Student: The target is an RsmD family RNA methyltransferase from Bacillota: MRVIAGKFKSRQLKSVDSKLTRPTTDKNKENLFNMIGPFFDGGVCLDLFGGSGGLGIEAISRGMDELYSVDKQYKAFATIKENIQTLKIQDAAHVYKMDYQKALQQFANQNIHFDLVFLDPPYGLKISQKILDFLVENCMLKKGCILVIEDLNEETIEIKEPFVLKKQQSYGITTLQIIVYEE

The starting design is a 94-residue minibinder: GPGFDDIYQLAGETWRSFQYLLLSEDPREARRARIEEIHERRRELLLRIAREFRISDADTERFLAVWERMGNAALEALERGDEEAEFDFSALFQ

Predicted complex (target, then binder):
Amino acid sequence: MRVIAGKFKSRQLKSVDSKLTRPTTDKNKENLFNMIGPFFDGGVCLDLFGGSGGLGIEAISRGMDELYSVDKQYKAFATIKENIQTLKIQDAAHVYKMDYQKALQQFANQNIHFDLVFLDPPYGLKISQKILDFLVENCMLKKGCILVIEDLNEETIEIKEPFVLKKQQSYGITTLQIIVYEE
Amino acid sequence: GPGFDDIYQLAGETWRSFQYLLLSEDPREARRARIEEIHERRRELLLRIAREFRISDADTERFLAVWERMGNAALEALERGDEEAEFDFSALFQ
């Protein structure tokens, strides 16, 4: 995979590659960032299920100040960490091999507030709403925070206040929701 | 072919869900029950995709065989405490 735009444009990154997961294509990543950016004037990004690592790094390249990237799997964590070292952004990008619940509690204890959140949890666990509730209850979202959620079509959540749904689009068996925190 | 990419994605995402459960701190019996539930629900979705896109009986049987092996691999990994188990998906592409 590669960085599409911003200060690391065209840099090659390692992927946690499986021929079976729907890879983020350069075009899919470009389309997503055109909807949520295309560039940012700073802020703090959370990638709670880092997987490929591509979205969080792309966000940094396009102007985010900090990245908190979490994945419970060692291979994902190691790949994200290597890409961050290759780009020399260790001061801005913080990578954790950690359960998402423990990571959220740690970030809440540190009073971290997010401007951009990526949620691509393993589907079937039906945890996206639980995560949104936690973020709101612990005051972890800045006003205007953009959240990007990907879930199985059948497990797509209903978006309610304090969030506003900006875009919902199906891609094969999954649905992408772009929402904004309005409080 | 039509529907094949959906099945490939479903397989990868199903294994990802199993890997998450293998790493969970929940009791082993609870994790086993969730693996079995997800496995069955995704098998049902696979069959729906196969019908919708008129995937051949031979290809559907091949995909179901991979699904059975994937479920067995997850349960065996759970029993031995292998939190970093991987699965070989090559038979999907035959």

How does it sit on the target?

Tutor: Every structure here is a computed model, and every effect on binding is predicted from those models rather than measured. The binder's first helix supplies much of the interface. Its Glu13, Arg16, Ser17, Tyr20 and Leu21 lie along the target loop from Asp120 to Leu125. Its Asp6, Gln9 and Leu10 meet target Ile173, while its Gln19 and Leu23 reach target Gln73. The second helix pairs arginines with target Glu154 and Glu155, and the fourth rests Phe89 and Phe93 against target Leu20.

Student: Would E25D make binding worse or better?

Tutor: Neither, by prediction, so the starting design remains the current lead. Glu25, in a binder loop, forms a salt bridge with target Lys102. The shorter aspartate only grazes that lysine, and binder Gln19 loses its hydrogen bond to target Gln73. Both links seem dispensable here.

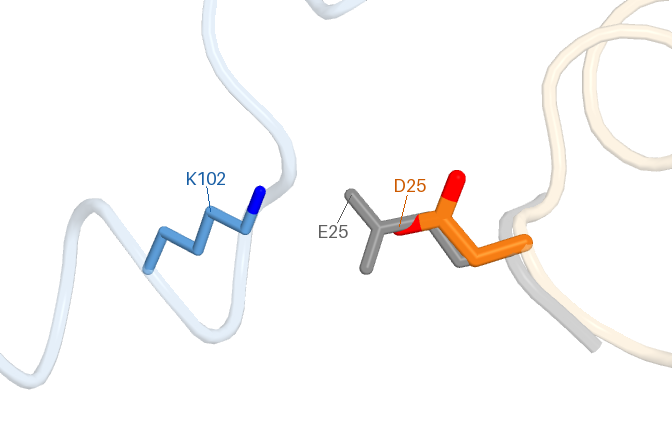
E25D beside target Lys102, with the old side chain gray, the new one orange and target residues blue. Each close-up shows one of several predicted models, with close polar atoms joined by dashes; the text goes by what most predictions agree on, which may be fewer bonds.

Student: What verdict would you give T14M with L45Y?

Tutor: Neutral; predicted binding is flat, and neither is kept. Binder position 14 makes no lasting target contact either way. In the second helix, the larger Tyr45 lies against target Leu152 and Ile173, where leucine hardly reaches the surface, but the added contact brings no net gain.

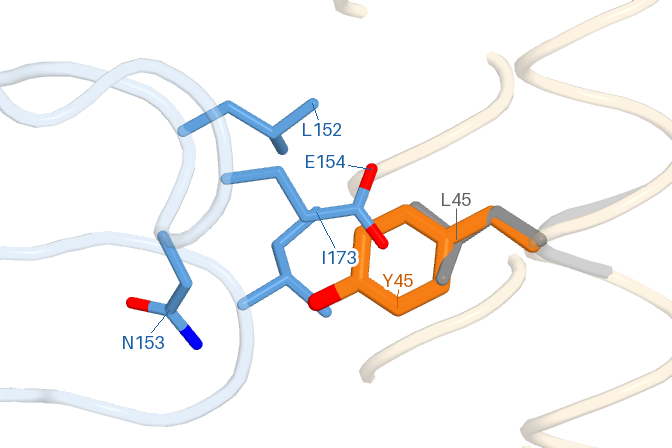
L45Y near target Leu152, Glu154 and Ile173.

Student: Is I49V with E86Q a help, a hindrance or neither?

Tutor: Neither, really, in the predictions, so the current lead stays. Binder residue 49 only brushes target Ile173 in both forms. Neutralizing binder loop residue Glu86 removes its salt bridge with target Lys75, which suggests that this pairing contributes little.

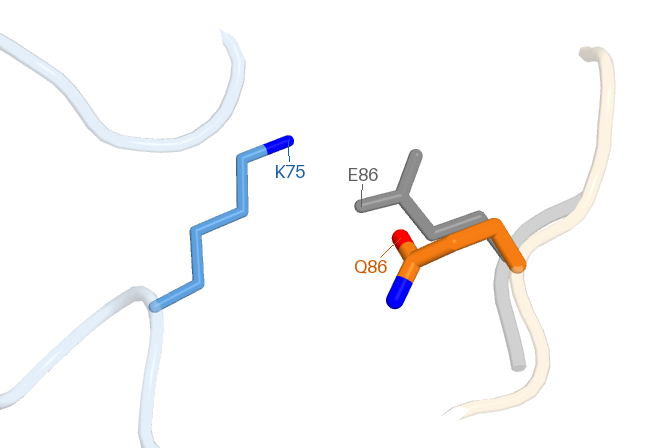
E86Q beside target Lys75.

Student: Is the binder improved by E13D with Q19E?

Tutor: It appears not; predicted binding worsens, and both are dropped. Binder Asp13 still touches target Tyr123. Binder Glu19 keeps the hydrogen bond to target Gln73 but no longer packs against it, and binder Arg48 loses its salt bridge with target Glu154. Either substitution could be responsible.

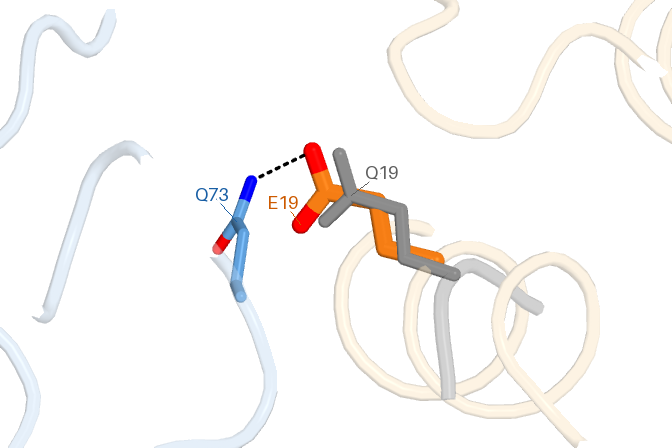
Q19E beside target Gln73.

Student: Verdict on A30E with R34L?

Tutor: Beneficial, as computed, and this variant becomes the current lead. Both positions are in the binder's second helix. Arg34 only skims target Leu125, and neither Glu30 nor Leu34 holds a steady contact with the target, so the contacts do not explain the gain.

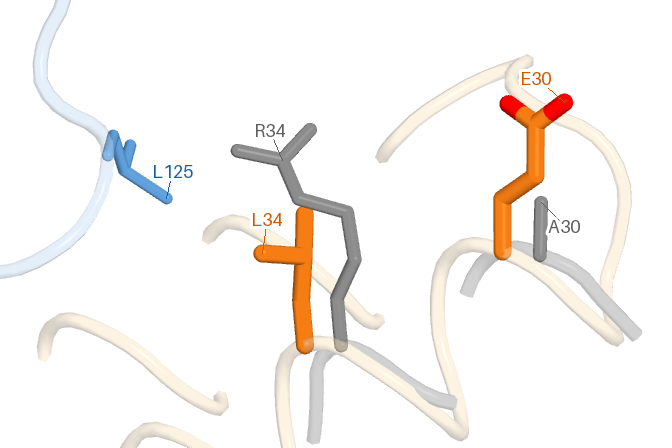
R34L and A30E, shown with target Leu125.

Student: Is it correct to say that the variant with Q9S and E25D outperforms the current lead?

Tutor: No; it is predicted to underperform and is set aside. Binder Gln9 spans target Arg22 and Ile173, whereas the small serine reaches only Arg22. Binder Asp25 again gives up the bridge to target Lys102. Since E25D alone is neutral in the starting design, the shortening at position 9 is the likelier cause.

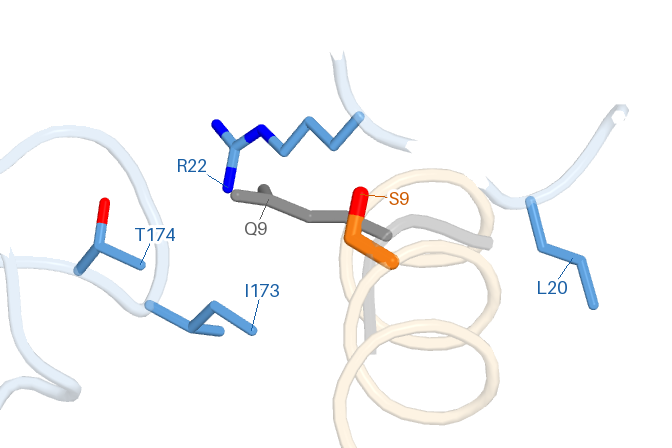
Q9S near target Arg22 and Ile173.

Student: Would Y8W, R48Y and F89E together make binding worse or better?

Tutor: Far worse, by prediction, so none is kept. Binder Trp8 gains contact with target Leu20 and Arg22, while Tyr48 loses the arginine's faint contact with target Glu154. Binder Glu89 still meets target Leu20, but sets a charge against a hydrophobic side chain. That is a plausible cost, though the three changes cannot be separated.

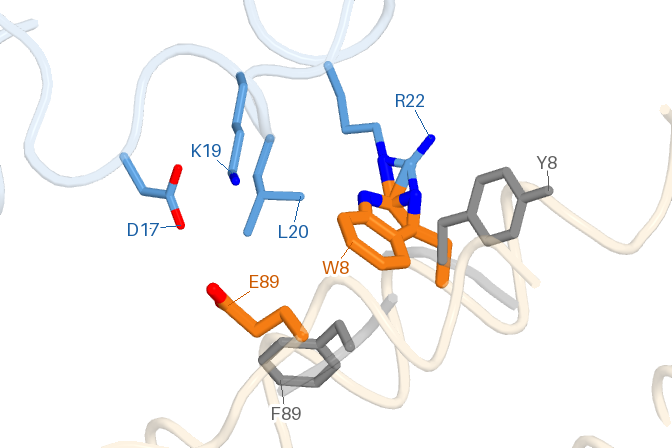
F89E and Y8W near target Lys19, Leu20 and Arg22.

Student: What verdict would you give E13N, T14V and F93Y?

Tutor: Unfavorable; predicted binding falls sharply, and the current lead stands. Binder Asn13 adds a hydrogen bond to target Tyr123, and Val14 has no stable target contact. Binder Tyr93 leaves target Leu20 to lie against Lys19 and bond to its backbone. The new hydrogen bonds may not repay the lost hydrophobic contact.

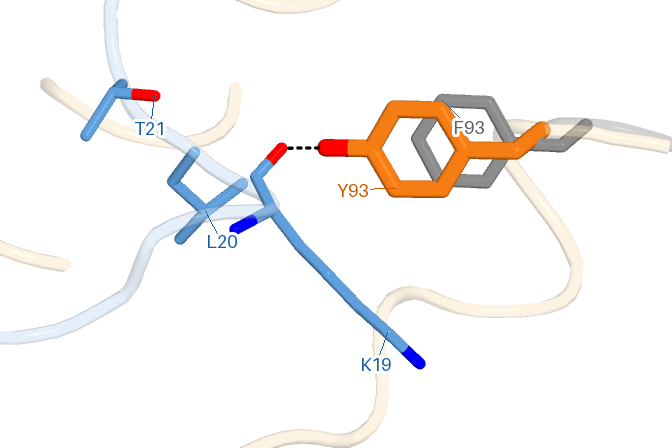
F93Y near target Lys19, Leu20 and Thr21.

Student: Is R16K a help, a hindrance or neither?

Tutor: A predicted hindrance, so arginine stays. Binder Arg16 forms a salt bridge with target Asp120, bonds to its backbone and leans on target Pro122. Lysine keeps only a glancing contact with the proline. Positive charge alone seems insufficient: arginine's longer reach and flat group of hydrogen-bond donors probably matter.

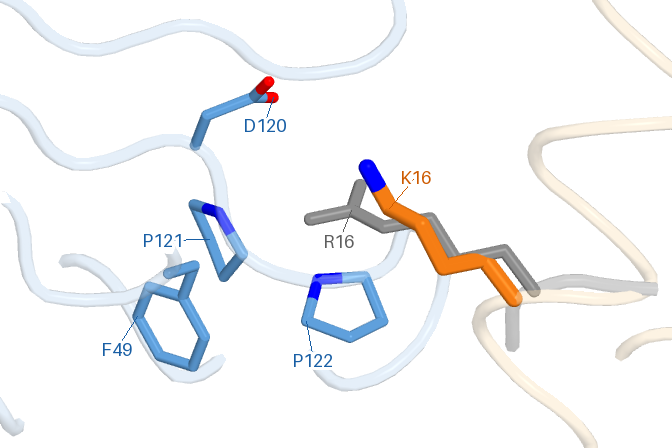
R16K near target Phe49, Asp120 and Pro122.

Student: Is the binder improved by Q9W, Y20Q and I49M?

Tutor: It appears not; modelled binding is much weaker, and all are discarded. Binder Gln20 still meets target Pro122 and Leu125, but lacks the tyrosine's packing against Lys72 and Tyr100 and its hydrogen bond to Asp99. Binder Trp9 and Met49 contact target Ile173, while binder Asp6 and Leu10 lose it. Either the missing ring or that rearrangement could be costly.

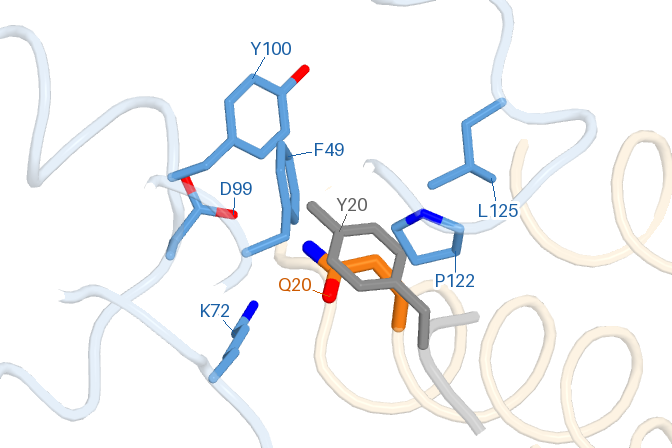
Y20Q among target Lys72, Asp99, Tyr100, Pro122 and Leu125.

Student: Verdict on A11L with F89M?

Tutor: Detrimental, as computed, so neither carries forward. Binder position 11 has no steady target contact, and Met89 still touches target Leu20. A flexible methionine may cover that leucine less well than a ring, or Leu11 may crowd the binder's own fold; the contacts do not settle it.

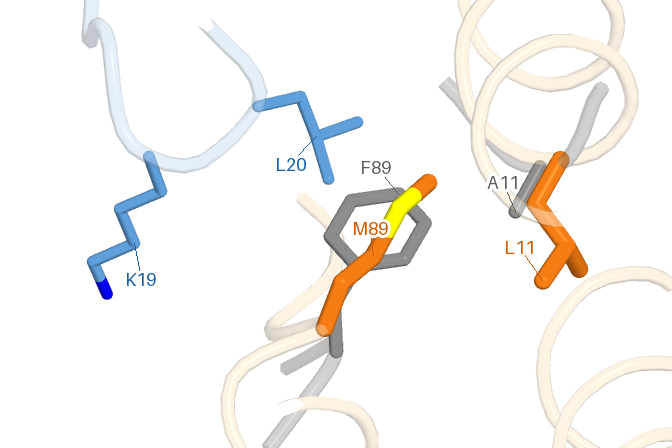
F89M and A11L, shown with target Lys19 and Leu20.

Student: Does the variant with L10W and S17V outperform the current lead?

Tutor: No; it is predicted to do far worse and is dropped. In the current lead, Leu10 rests on target Ile173 and Ser17 bonds to the backbone of target Tyr123. Tryptophan adds bulk and valine has no hydroxyl, so either could disturb the fit. The variant cannot be placed reliably on the target, however, so its contacts are unknown.

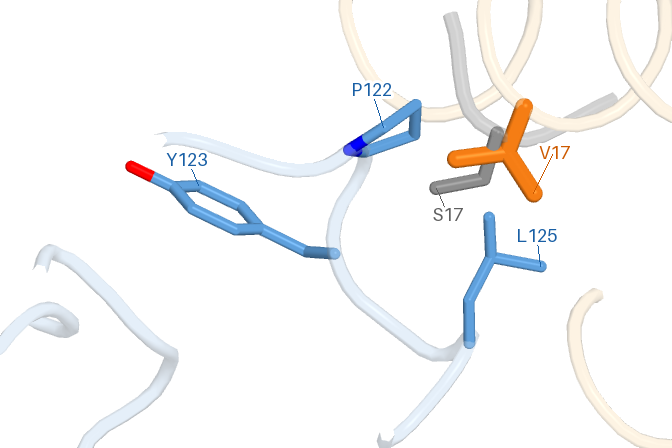
S17V, shown with target Pro122, Tyr123 and Leu125.

Student: Would L10I with R16K make binding worse or better?

Tutor: Worse, by prediction, leaving the current lead unchanged. Binder Ile10 preserves the contact with target Ile173, but Lys16 again loses both links to target Asp120. R16K is unfavorable alone, so it could account for this result.

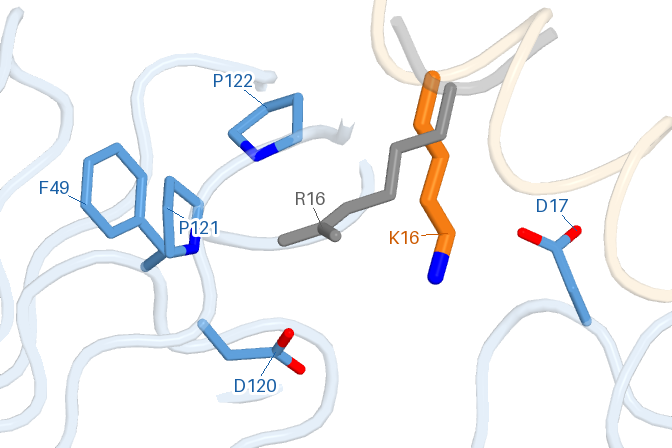
R16K near target Asp17, Asp120 and Pro122.

Student: What verdict would you give E13M with R42H?

Tutor: Favorable; predicted binding goes up, and both join the current lead. Binder Met13 lies against target Tyr123 without glutamate's charge. Binder His42 keeps the packing against target Tyr123 and Leu152, though it loses the arginine's bond to the Tyr123 backbone. Meanwhile, binder Arg41 gains a bond to the backbone of target Gly124 and a salt bridge with Glu155. Those may contribute, but neither substitution can take sole credit.

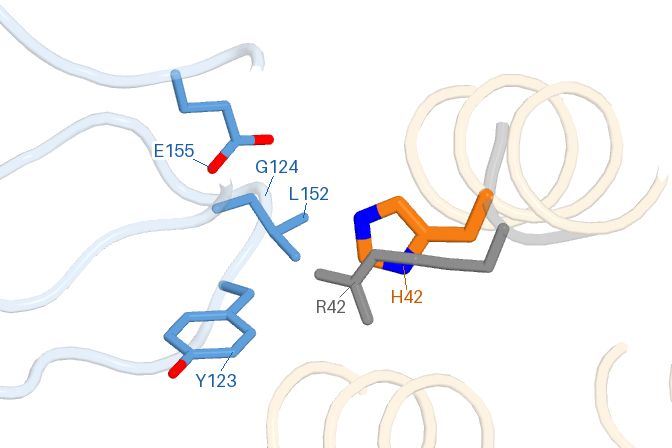
R42H near target Tyr123, Gly124, Leu152 and Glu155.

Student: Is L10I with L23R a help, a hindrance or neither?

Tutor: A hindrance in the predictions, so both leucines stay. Binder Ile10 still meets target Ile173. Binder Arg23 holds on to target Lys72 but loses Gln73, and brings a positive charge toward that lysine, which may be unfavorable. Binder Arg16 also trades its bond to the backbone of target Asp120 for a salt bridge with Asp71. Neither substitution is tested alone.

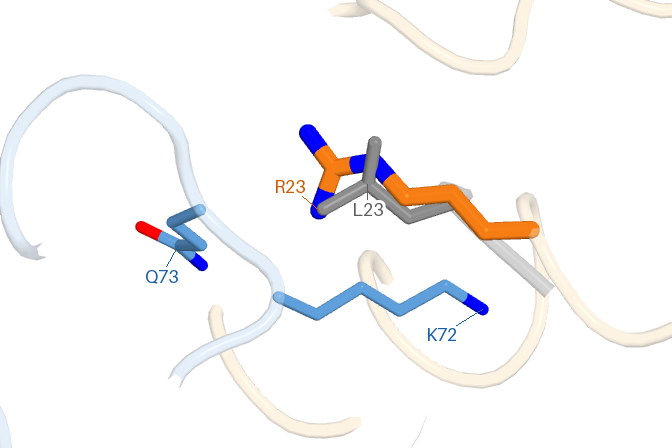
L23R beside target Lys72 and Gln73.

Student: Is the binder improved by M13Q?

Tutor: It appears so; predicted binding rises, making this the current lead. Binder Gln13 rests on target Tyr123 as methionine does, and binder Gln19 gains packing against target Gln73. The site may prefer a long, neutral, polar side chain. That would fit the poorer variants containing the shorter Asp13 or Asn13, although they carry other substitutions too.

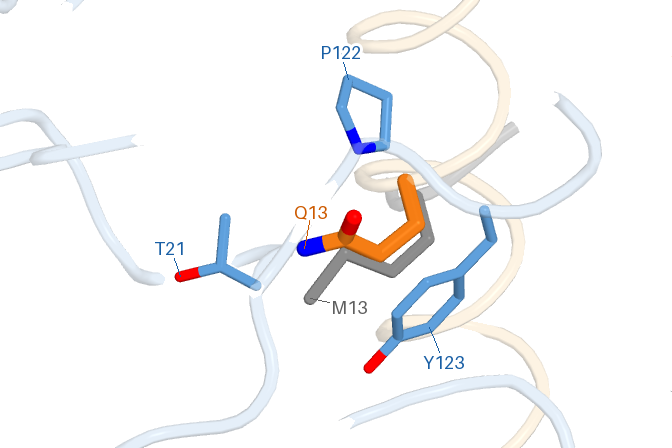
M13Q near target Thr21, Pro122 and Tyr123.

Student: Verdict on Q19H, L21I and S24D?

Tutor: Beneficial, as computed, and all three enter the current lead. Binder His19 retains the hydrogen bond and packing with target Gln73, and Ile21 stays against target Leu125. In the binder's loop, Asp24 forms a salt bridge with target Lys72, which serine scarcely reaches, although it also approaches the like-charged target Asp99. Binder Arg16 gains a bond to the backbone of target Phe49 and binder Tyr20 one to target Asp71, while binder Leu23 loses its backbone bond to target Lys72. The new bridge is a plausible contributor, but it is not isolated.

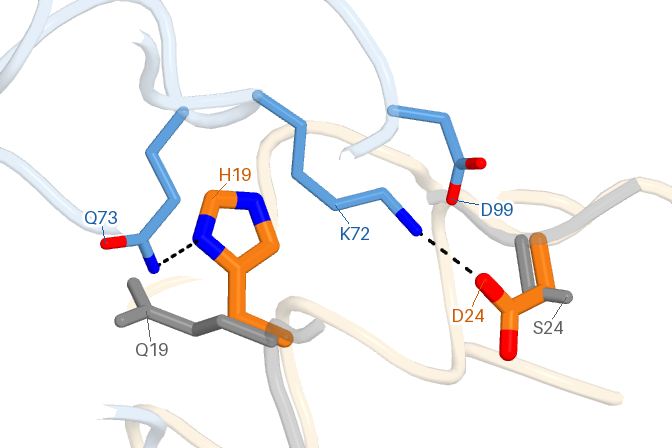
Q19H and S24D near target Lys72, Gln73 and Asp99.

Student: Is it correct to say that the variant with Y20W and L23Y outperforms the current lead?

Tutor: No; it is predicted to fall far behind and is not kept. Binder Trp20 retains packing with target Lys72, Pro122 and Leu125 and adds Tyr100, but loses Phe49, Gln73 and the hydrogen bonds to Asp71 and Lys72. Binder Tyr23 keeps the leucine's partners, while binder Arg16 loses its links to target Phe49 and Asp71. The bulkier rings may unsettle this shared network.

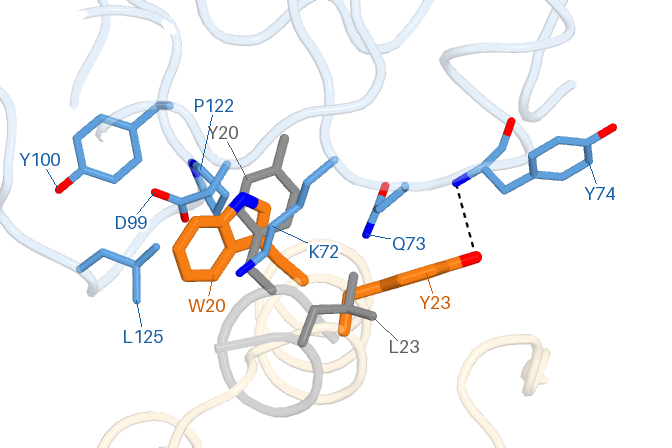
Y20W and L23Y among target Lys72, Gln73, Tyr100, Pro122 and Leu125.

Student: Which design is best overall?

Tutor: The one carrying E13Q, Q19H, L21I, S24D, A30E, R34L and R42H. It is predicted to bind far better than the starting design, and its interface is modelled with confidence. Its sequence is: GPGFDDIYQLAGQTWRSFHYILLDEDPREERRALIEEIHERHRELLLRIAREFRISDADTERFLAVWERMGNAALEALERGDEEAEFDFSALFQ

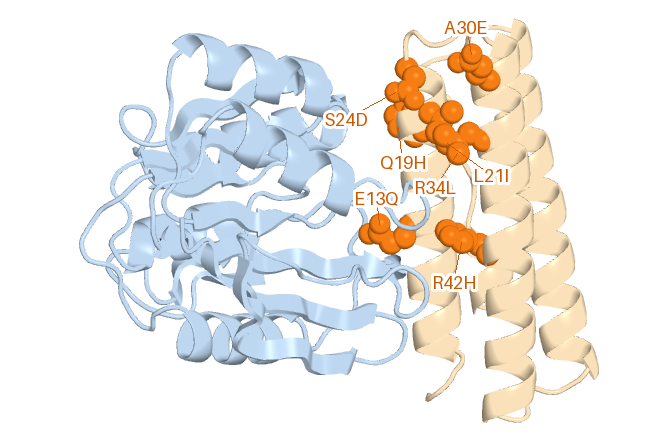
The whole final complex, with the target pale blue, the binder pale orange and side chains that differ from the start as orange spheres.

Student: What does this target want from a binder?

Tutor: The predictions favor a helix laid along the target loop from Asp120 to Leu125. The clearest evidence, from single substitutions, is for arginine over lysine at binder position 16, near target Asp120 and Asp71, and glutamine over methionine at 13, against target Tyr123.

Combined substitutions suggest keeping the binder's Tyr20 for its ring and hydroxyl, Ser17 for its bond to the target backbone, Gln9 for its reach, and leucines at 10 and 23. They also favor phenylalanines at 89 and 93 over target Leu20. Histidines at 19 and 42 and an aspartate at 24, facing target Lys72, belong to improved variants, though their individual worth is uncertain.

The predictions disfavor variants that shorten binder residues 9 or 13, replace Tyr20, enlarge 10 or 23, or put polar groups at 89 or 93. Salt bridges to target Lys75 and Lys102 appear to matter little, and extra contacts alone do not ensure better predicted binding.